User: This antibody Fv is designed against ThiS, a thiamine biosynthesis protein from Cellvibrionaceae.

Target: MSHMHMIEISLNGELMQVPAGSLHTLIANTNPPGQPVAAAINGEFVPRSQHQQTQLQDGDLVDLVSPVGGG

Starting design: VH: QVQLVQSGAEVKKPGSSVKVSCKASGYTFTSSAVSWVRQAPGQGLEYLGYIRIKYGSTNYNDKFKGRVTITADKSTSTAYMELSSLRSEDTAVYYCARTLRLKTGYTLRVWGQGTMVTVSS VL: DVVMTQSPLSLPVTLGQPASISCRSSQSLLQSNGNNRLYWFQQRPGQSPRRLIYKASVRTSGVPDRFSGSGSGTDFTLKISRVEAEDVGVYYCMQSDLNTATFGQGTKLEIK

Predicted starting complex, target first:
Amino acid sequence: MSHMHMIEISLNGELMQVPAGSLHTLIANTNPPGQPVAAAINGEFVPRSQHQQTQLQDGDLVDLVSPVGGG
Amino acid sequence: QVQLVQSGAEVKKPGSSVKVSCKASGYTFTSSAVSWVRQAPGQGLEYLGYIRIKYGSTNYNDKFKGRVTITADKSTSTAYMELSSLRSEDTAVYYCARTLRLKTGYTLRVWGQGTMVTVSS
Amino acid sequence: DVVMTQSPLSLPVTLGQPASISCRSSQSLLQSNGNNRLYWFQQRPGQSPRRLIYKASVRTSGVPDRFSGSGSGTDFTLKISRVEAEDVGVYYCMQSDLNTATFGQGTKLEIK
Repeated sequence: MSHMHMIEISLNGELMQVPAGSLHTLIANTNPPGQPVAAAINGEFVPRSQHQQTQLQDGDLVDLVSPVGGG
Repeated sequence: QVQLVQSGAEVKKPGSSVKVSCKASGYTFTSSAVSWVRQAPGQGLEYLGYIRIKYGSTNYNDKFKGRVTITADKSTSTAYMELSSLRSEDTAVYYCARTLRLKTGYTLRVWGQGTMVTVSS
Repeated sequence: DVVMTQSPLSLPVTLGQPASISCRSSQSLLQSNGNNRLYWFQQRPGQSPRRLIYKASVRTSGVPDRFSGSGSGTDFTLKISRVEAEDVGVYYCMQSDLNTATFGQGTKLEIK
């Protein structure tokens, strides 16, 4: 745990460092439990069924949108 | 591993043009922009402009508009910067950098090794 | 346009001692979300620049914790708590917006 691999991404236009891992893990770490989230990586939609197998890479542009949070 | 490898050093005469290449590897080339920055000998860093690879759209520092052209070739994952009407004060190391476009700006992630361009008569 | 002004421009430091570099922006870099669009870069002799700090205070992965950034709005500081031989080089602050990026003049750090 003390040597967890960190990557740098843009999340909704904001630069941050996150642990390397799946899109599913990112969503779980940054959103309320159970809240549905639409996701795109580098401008390409990622279906929910693919979140767990989709691995984030350093420099990914991740956009997360919650339908309930609309505005 | 993300890398940007630039073309070799150039010696140019005043009034001519130079075109520097920047080959990207280790990431999806179209997912990022590429910026160009130069550094005259013994001096600081100066931004030239960028190209958004996916769209081909460019943005240039007003100081260099009319003389700088930034292009990209998606098939070879290579960006280019061309500077025309060269003057001795254009003598500098030219860098490319992988650029993440953020909501209110952008950041320069990974830099190429630099290309020395010398303009002398 | 935004002007970035660094001081000092030359910074001789004794090995093991702290160093501090100031950067002032002609316009506020504070965004509505509370973050500052301010970056610090290090350029070692003969090398390309590397980013040390983003959002004024967040270290890039792999940057030693002896580097820290602080400040907000128009006044920013990069600190090195204990200078090491490998820290020799030129340090630049930078800001960017969607149109352009501007760098400070650079601060040359040397071991005296």

How does it sit?

Reply: Every structure and binding verdict here is predicted from a modeled interface, not measured. HC and LC mark the binder's heavy and light chains, each numbered sequentially; unprefixed residues are the target's.

The Fv covers strands and neighboring loops. HC L102, HC T107 and LC Y54 surround L15, while HC L100 rests on G59 and L61. Salt bridges join HC R109 to E8 and D58, LC R51 to E8, LC K55 to E14, and HC K54 to E44.

User: The first step is HC R109F with LC Q31D. The arginine lies against E8 and pairs with E8 and D58; the glutamine has no stable contact. Does the fit improve?

Reply: No, predicted binding worsens, and the variant cannot be placed reliably. Losing the salt bridges may be costly in this sequence, though the added aspartate could also matter.

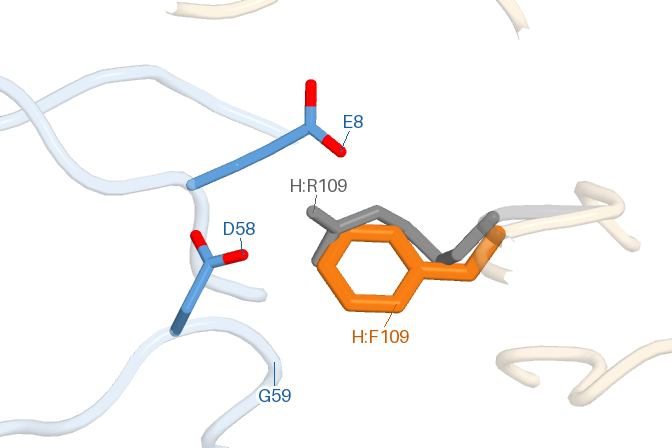
HC R109F is shown near E8, D58 and G59, with the old side chain gray, the new orange and target residues blue. In every panel, a dashed line is a polar contact in that particular model; some don't hold up in repeat predictions, and the text doesn't count them.

User: Do HC S31F, HC T107R, LC Y54N and LC S61M damage the interface? HC S31 touches N42, HC T107 touches L15, LC Y54 meets L15 and Q17, and LC S61 grazes M6 and Q17.

Reply: Yes, predicted binding suffers greatly. The new contacts are uncertain, but removing the tyrosine ring from L15 is one plausible cause.

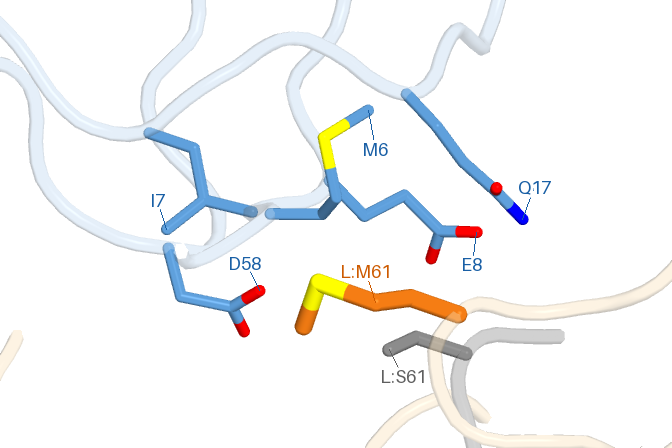
LC S61M is shown near M6, E8 and Q17.

User: HC K54 pairs with E44, and HC L100 covers G59 and L61. Does HC K54Q with HC L100S bind more tightly or more loosely than the parent sequence?

Reply: More loosely, by prediction, with no dependable pose. Glutamine lacks the charge and serine the nonpolar bulk, so either loss could contribute.

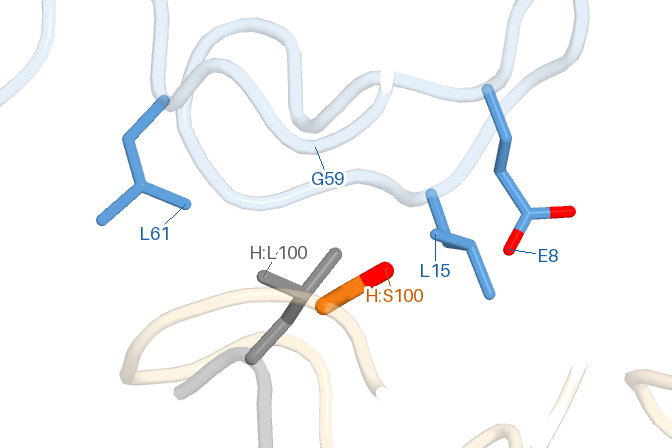
HC L100S is shown near G59 and L61.

User: What happens with HC T107M and LC N33K? The threonine touches L15, and the asparagine hydrogen-bonds to E14.

Reply: Predicted binding deteriorates sharply. Methionine near a leucine and lysine near a glutamate sound compatible, and without a reliable structure the loss goes unexplained.

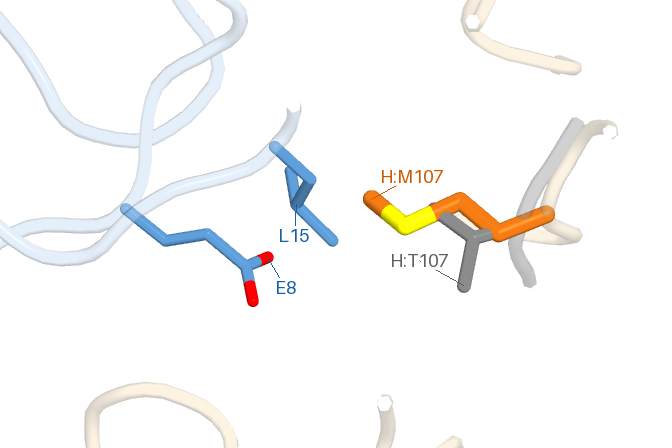
HC T107M is shown near E8 and L15.

User: HC L102 leans on L15, and HC R109 bridges E8 and D58. What do HC L102Y and HC R109E do to affinity?

Reply: They greatly reduce predicted affinity. No clear pose emerges, but glutamate would plausibly be repelled by those acidic residues.

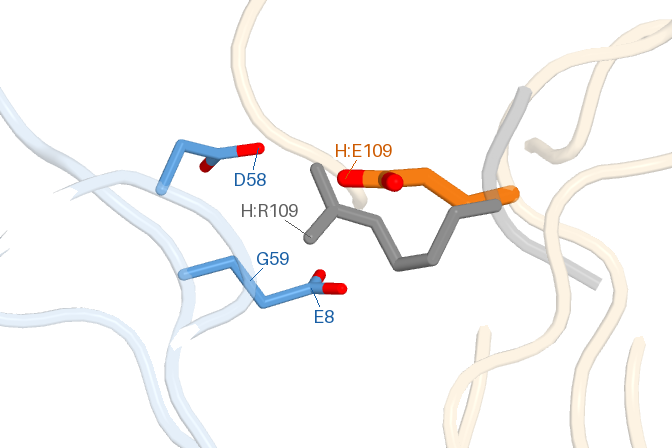
HC R109E, overlaid on the parent sequence's pose, is shown near E8 and D58.

User: Do HC L100R and HC R109K improve complementarity where the leucine meets G59 and L61 and the arginine meets E8 and D58?

Reply: No, modeled binding is far worse, and the placement is unsure. Lysine keeps the charge with less reach, while the new arginine may bring charge into a nonpolar contact.

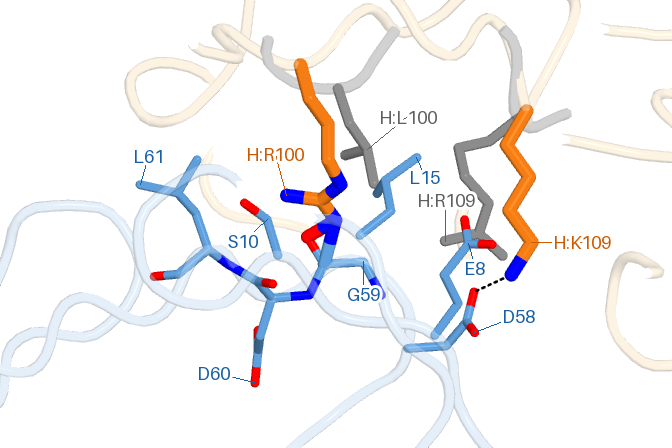
HC L100R and HC R109K are shown near E8, D58, G59 and L61.

User: Is the interface harmed by HC R101G, HC Y106L, HC R109H and LC T60I? In order, the old residues brush L61, make no lasting contact, bridge E8 and D58, and brush Q17.

Reply: Yes, binding is expected to suffer badly. The contacts are unresolved; mostly neutral histidine may replace arginine poorly, and glycine may loosen the HC CDR3 loop.

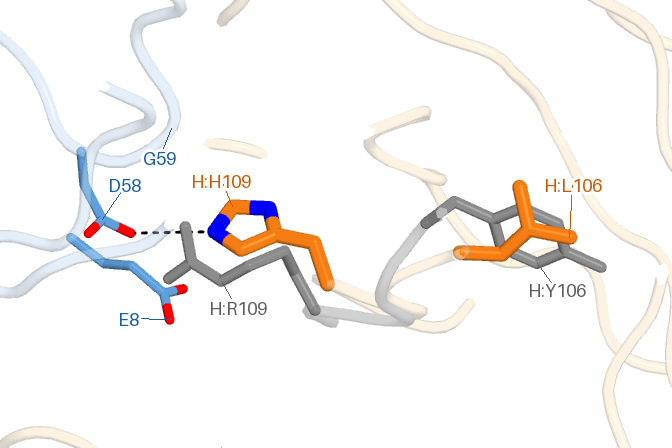
HC R109H and HC Y106L are shown with E8, D58 and G59.

User: HC L102 and LC Y54 both touch L15, and the tyrosine hydrogen-bonds to Q17. Is binding tighter or looser with HC L102Y and LC Y54Q?

Reply: Looser in the prediction, with no trustworthy geometry. Either change could disturb packing around L15. The starting design remains the parent sequence.

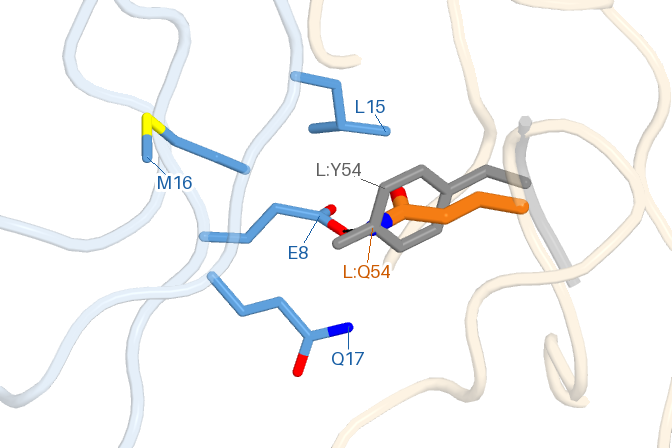
LC Y54Q is shown near L15, M16 and Q17.

User: What happens with HC Y106F and LC T60V? The tyrosine has no regular target contact, and the threonine only skims Q17.

Reply: Predicted binding improves greatly, and both changes enter the parent sequence. Their own contacts stay the same, but LC Y54 gains packing against M16 and a hydrogen bond to the Q17 backbone, while HC R109 loses its packing against E8. Each change removes a hydroxyl and roughly preserves shape, so the benefit may come indirectly, through how the loops settle.

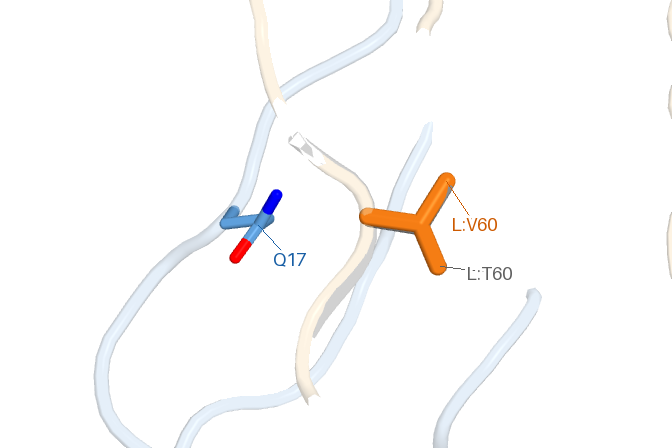
LC T60V is shown near Q17.

User: HC R98 hydrogen-bonds to the D58 backbone, and LC Y54 now spans L15, M16 and Q17. How do HC R98N and LC Y54W affect affinity?

Reply: Computed affinity falls steeply. Asparagine makes no stable contact. Tryptophan touches E8, L15 and Q17 but loses M16 and the Q17 hydrogen bonds, and HC L100 shifts from L61 to I9 and L15. The lost hydrogen bonds probably outweigh the new packing.

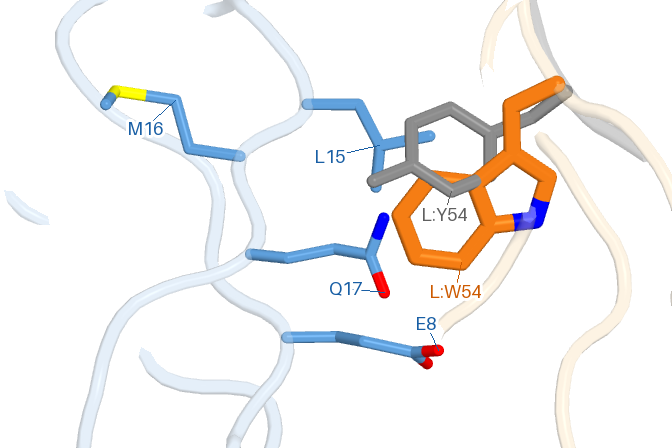
LC Y54W is shown near E8, L15, M16 and Q17.

User: Do HC S31T, HC Y55K, HC R98K and LC R59K improve the fit? HC S31 touches N42, HC Y55 has no steady partner, and the arginines make backbone hydrogen bonds with D58 and Q17, respectively.

Reply: No, predicted binding worsens. HC T31 and LC K59 keep the old contacts, and HC K98 trades the backbone bond for a D58 salt bridge. That trade, or LC Y54 leaving M16, may outweigh gains elsewhere, such as LC S61 bonding to Q17.

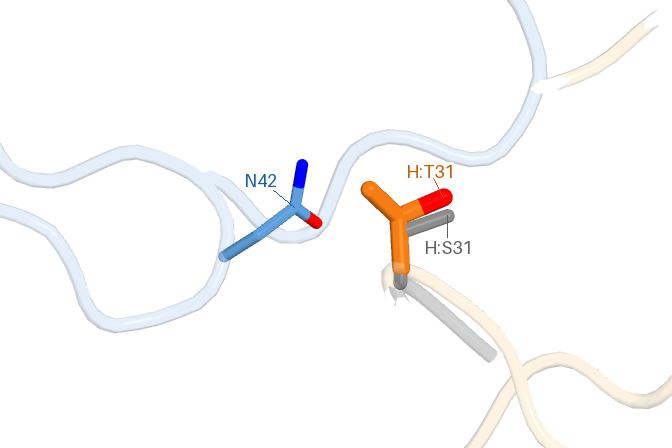
HC S31T is shown near N42.

User: Do HC Y55V, HC L100N, HC R101Y and LC Y54L hurt the interface? HC Y55 lacks a firm contact, HC L100 covers G59 and L61, HC R101 grazes S10 and L61, and LC Y54 lies along L15 to Q17.

Reply: Yes, modeled binding suffers severely, with no settled pose. Asparagine may be too polar beside L61, and leucine cannot reproduce tyrosine's side-chain hydrogen bonds.

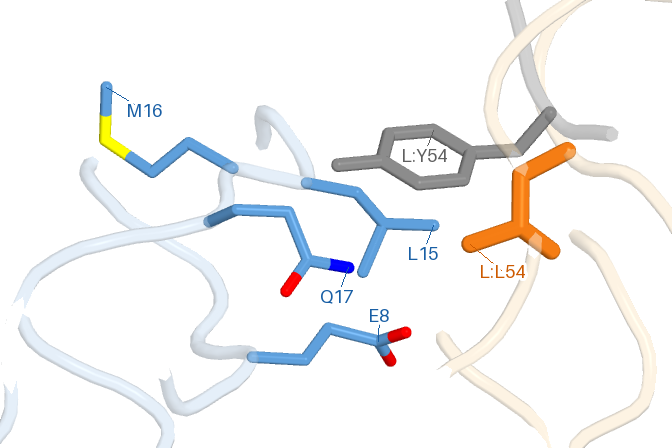
LC Y54L is shown near L15, M16 and Q17.

User: Does HC I53P with HC L102T tighten or loosen binding? The isoleucine has no consistent contact; the leucine rests on L15.

Reply: It is predicted to loosen it. Threonine still touches L15, and HC L100 and LC Y39 gain packing there, so the contacts offer little explanation. Proline might strain its loop.

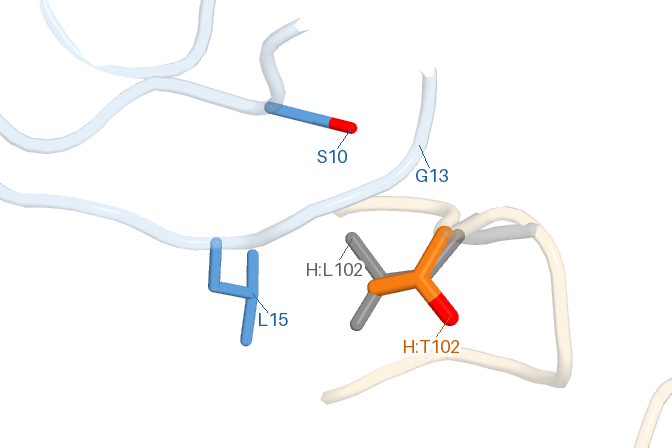
HC L102T is shown near S10, G13 and L15.

User: What happens with HC R98K, HC L100D, HC R101Y and HC T107G? In order, the old residues bond to the D58 backbone, cover G59 and L61, skim S10 and L61, and touch L15.

Reply: Predicted binding deteriorates greatly, and the arrangement is uncertain. Aspartate probably suits a nonpolar contact on this acidic surface poorly, though the step does not isolate it.

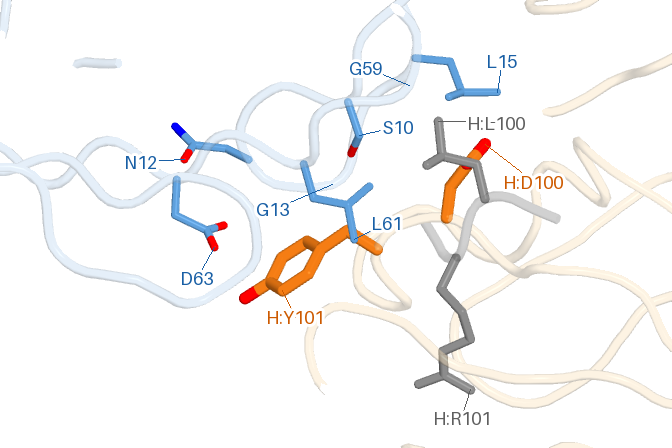
HC L100D and HC R101Y are shown near S10, G59 and L61.

User: What do HC G56D, HC L100R, HC L102T and HC R109K do to affinity? The glycine has no stable contact, HC L100 meets G59 and L61, HC L102 meets L15, and the arginine bridges E8 and D58.

Reply: They sharply lower expected affinity. No reliable complex emerges, but replacing both leucines with polar residues plausibly erodes the hydrophobic packing.

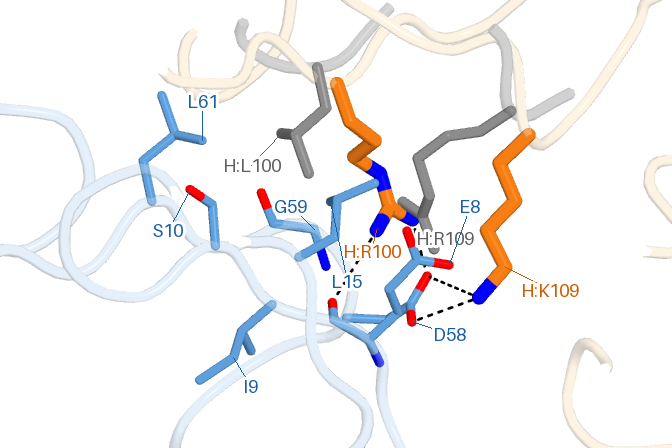
HC L100R and HC R109K are shown near E8, D58, G59 and L61.

User: Do HC S31A, HC G105D, HC R109F and LC Q31D improve complementarity? The serine touches N42, the arginine pairs with E8 and D58, and the others lack lasting contacts.

Reply: Yes, predicted binding improves, and all four join the parent sequence. HC A31 still touches N42, neither aspartate engages the target steadily, and HC F109 lies against E8, D58 and G59. HC R98 gains packing and a backbone hydrogen bond at G59, and LC Y54 reaches E8. These gains may offset losing the arginine's salt bridges and the contacts of HC K54 with E44, HC T107 with L15 and LC N33 with E14. HC R109F with LC Q31D fares worse in the first step, so the accompanying changes appear to matter.

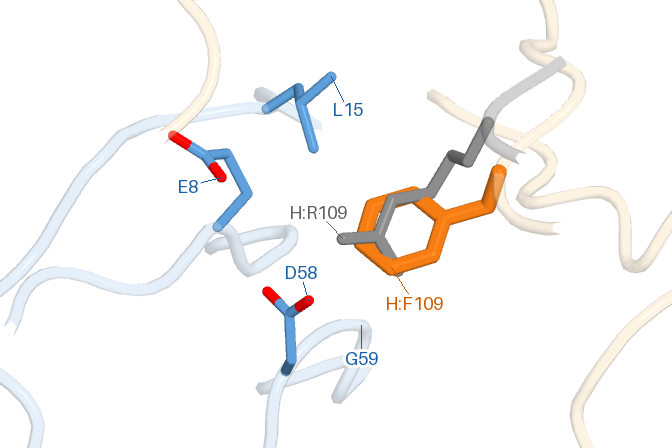
HC R109F is shown near E8, D58 and G59.

User: Which design is best overall?

Reply: The one carrying HC S31A, HC G105D, HC Y106F, HC R109F, LC Q31D and LC T60V. It is predicted to bind far better than the start, with moderate confidence in its interface.

Final design: VH: QVQLVQSGAEVKKPGSSVKVSCKASGYTFTASAVSWVRQAPGQGLEYLGYIRIKYGSTNYNDKFKGRVTITADKSTSTAYMELSSLRSEDTAVYYCARTLRLKTDFTLFVWGQGTMVTVSS VL: DVVMTQSPLSLPVTLGQPASISCRSSQSLLDSNGNNRLYWFQQRPGQSPRRLIYKASVRVSGVPDRFSGSGSGTDFTLKISRVEAEDVGVYYCMQSDLNTATFGQGTKLEIK

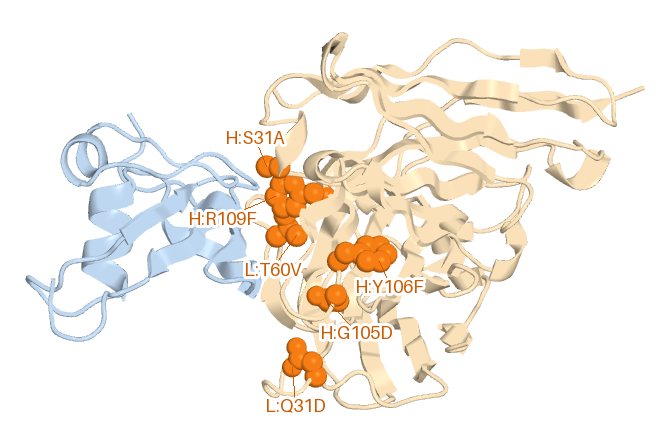
The final complex shows the target in pale blue and the binder in pale orange, with changed side chains as orange spheres.

User: What does this target want from a binder?

Reply: The predictions favor nonpolar packing ringed by polar contacts: leucines at HC 100 and HC 102 against L61 and L15, and tyrosine at LC 54, covering L15 and M16 while hydrogen-bonding to Q17. Arginine at HC 98 suits the D58 and G59 backbone. LC R51 and LC K55 supply positive charge for E8 and E14, though no step tests them. HC 109 accepts arginine for salt bridges or, in the final background, phenylalanine for packing. The largest gain comes at the periphery, from HC F106 and LC V60 together.

The predictions disfavor variants with polar or charged residues at HC 100, threonine or tyrosine at HC 102, any tested replacement of LC Y54, or glutamate, lysine or histidine at HC 109. Because every step combines changes, these preferences remain inferences.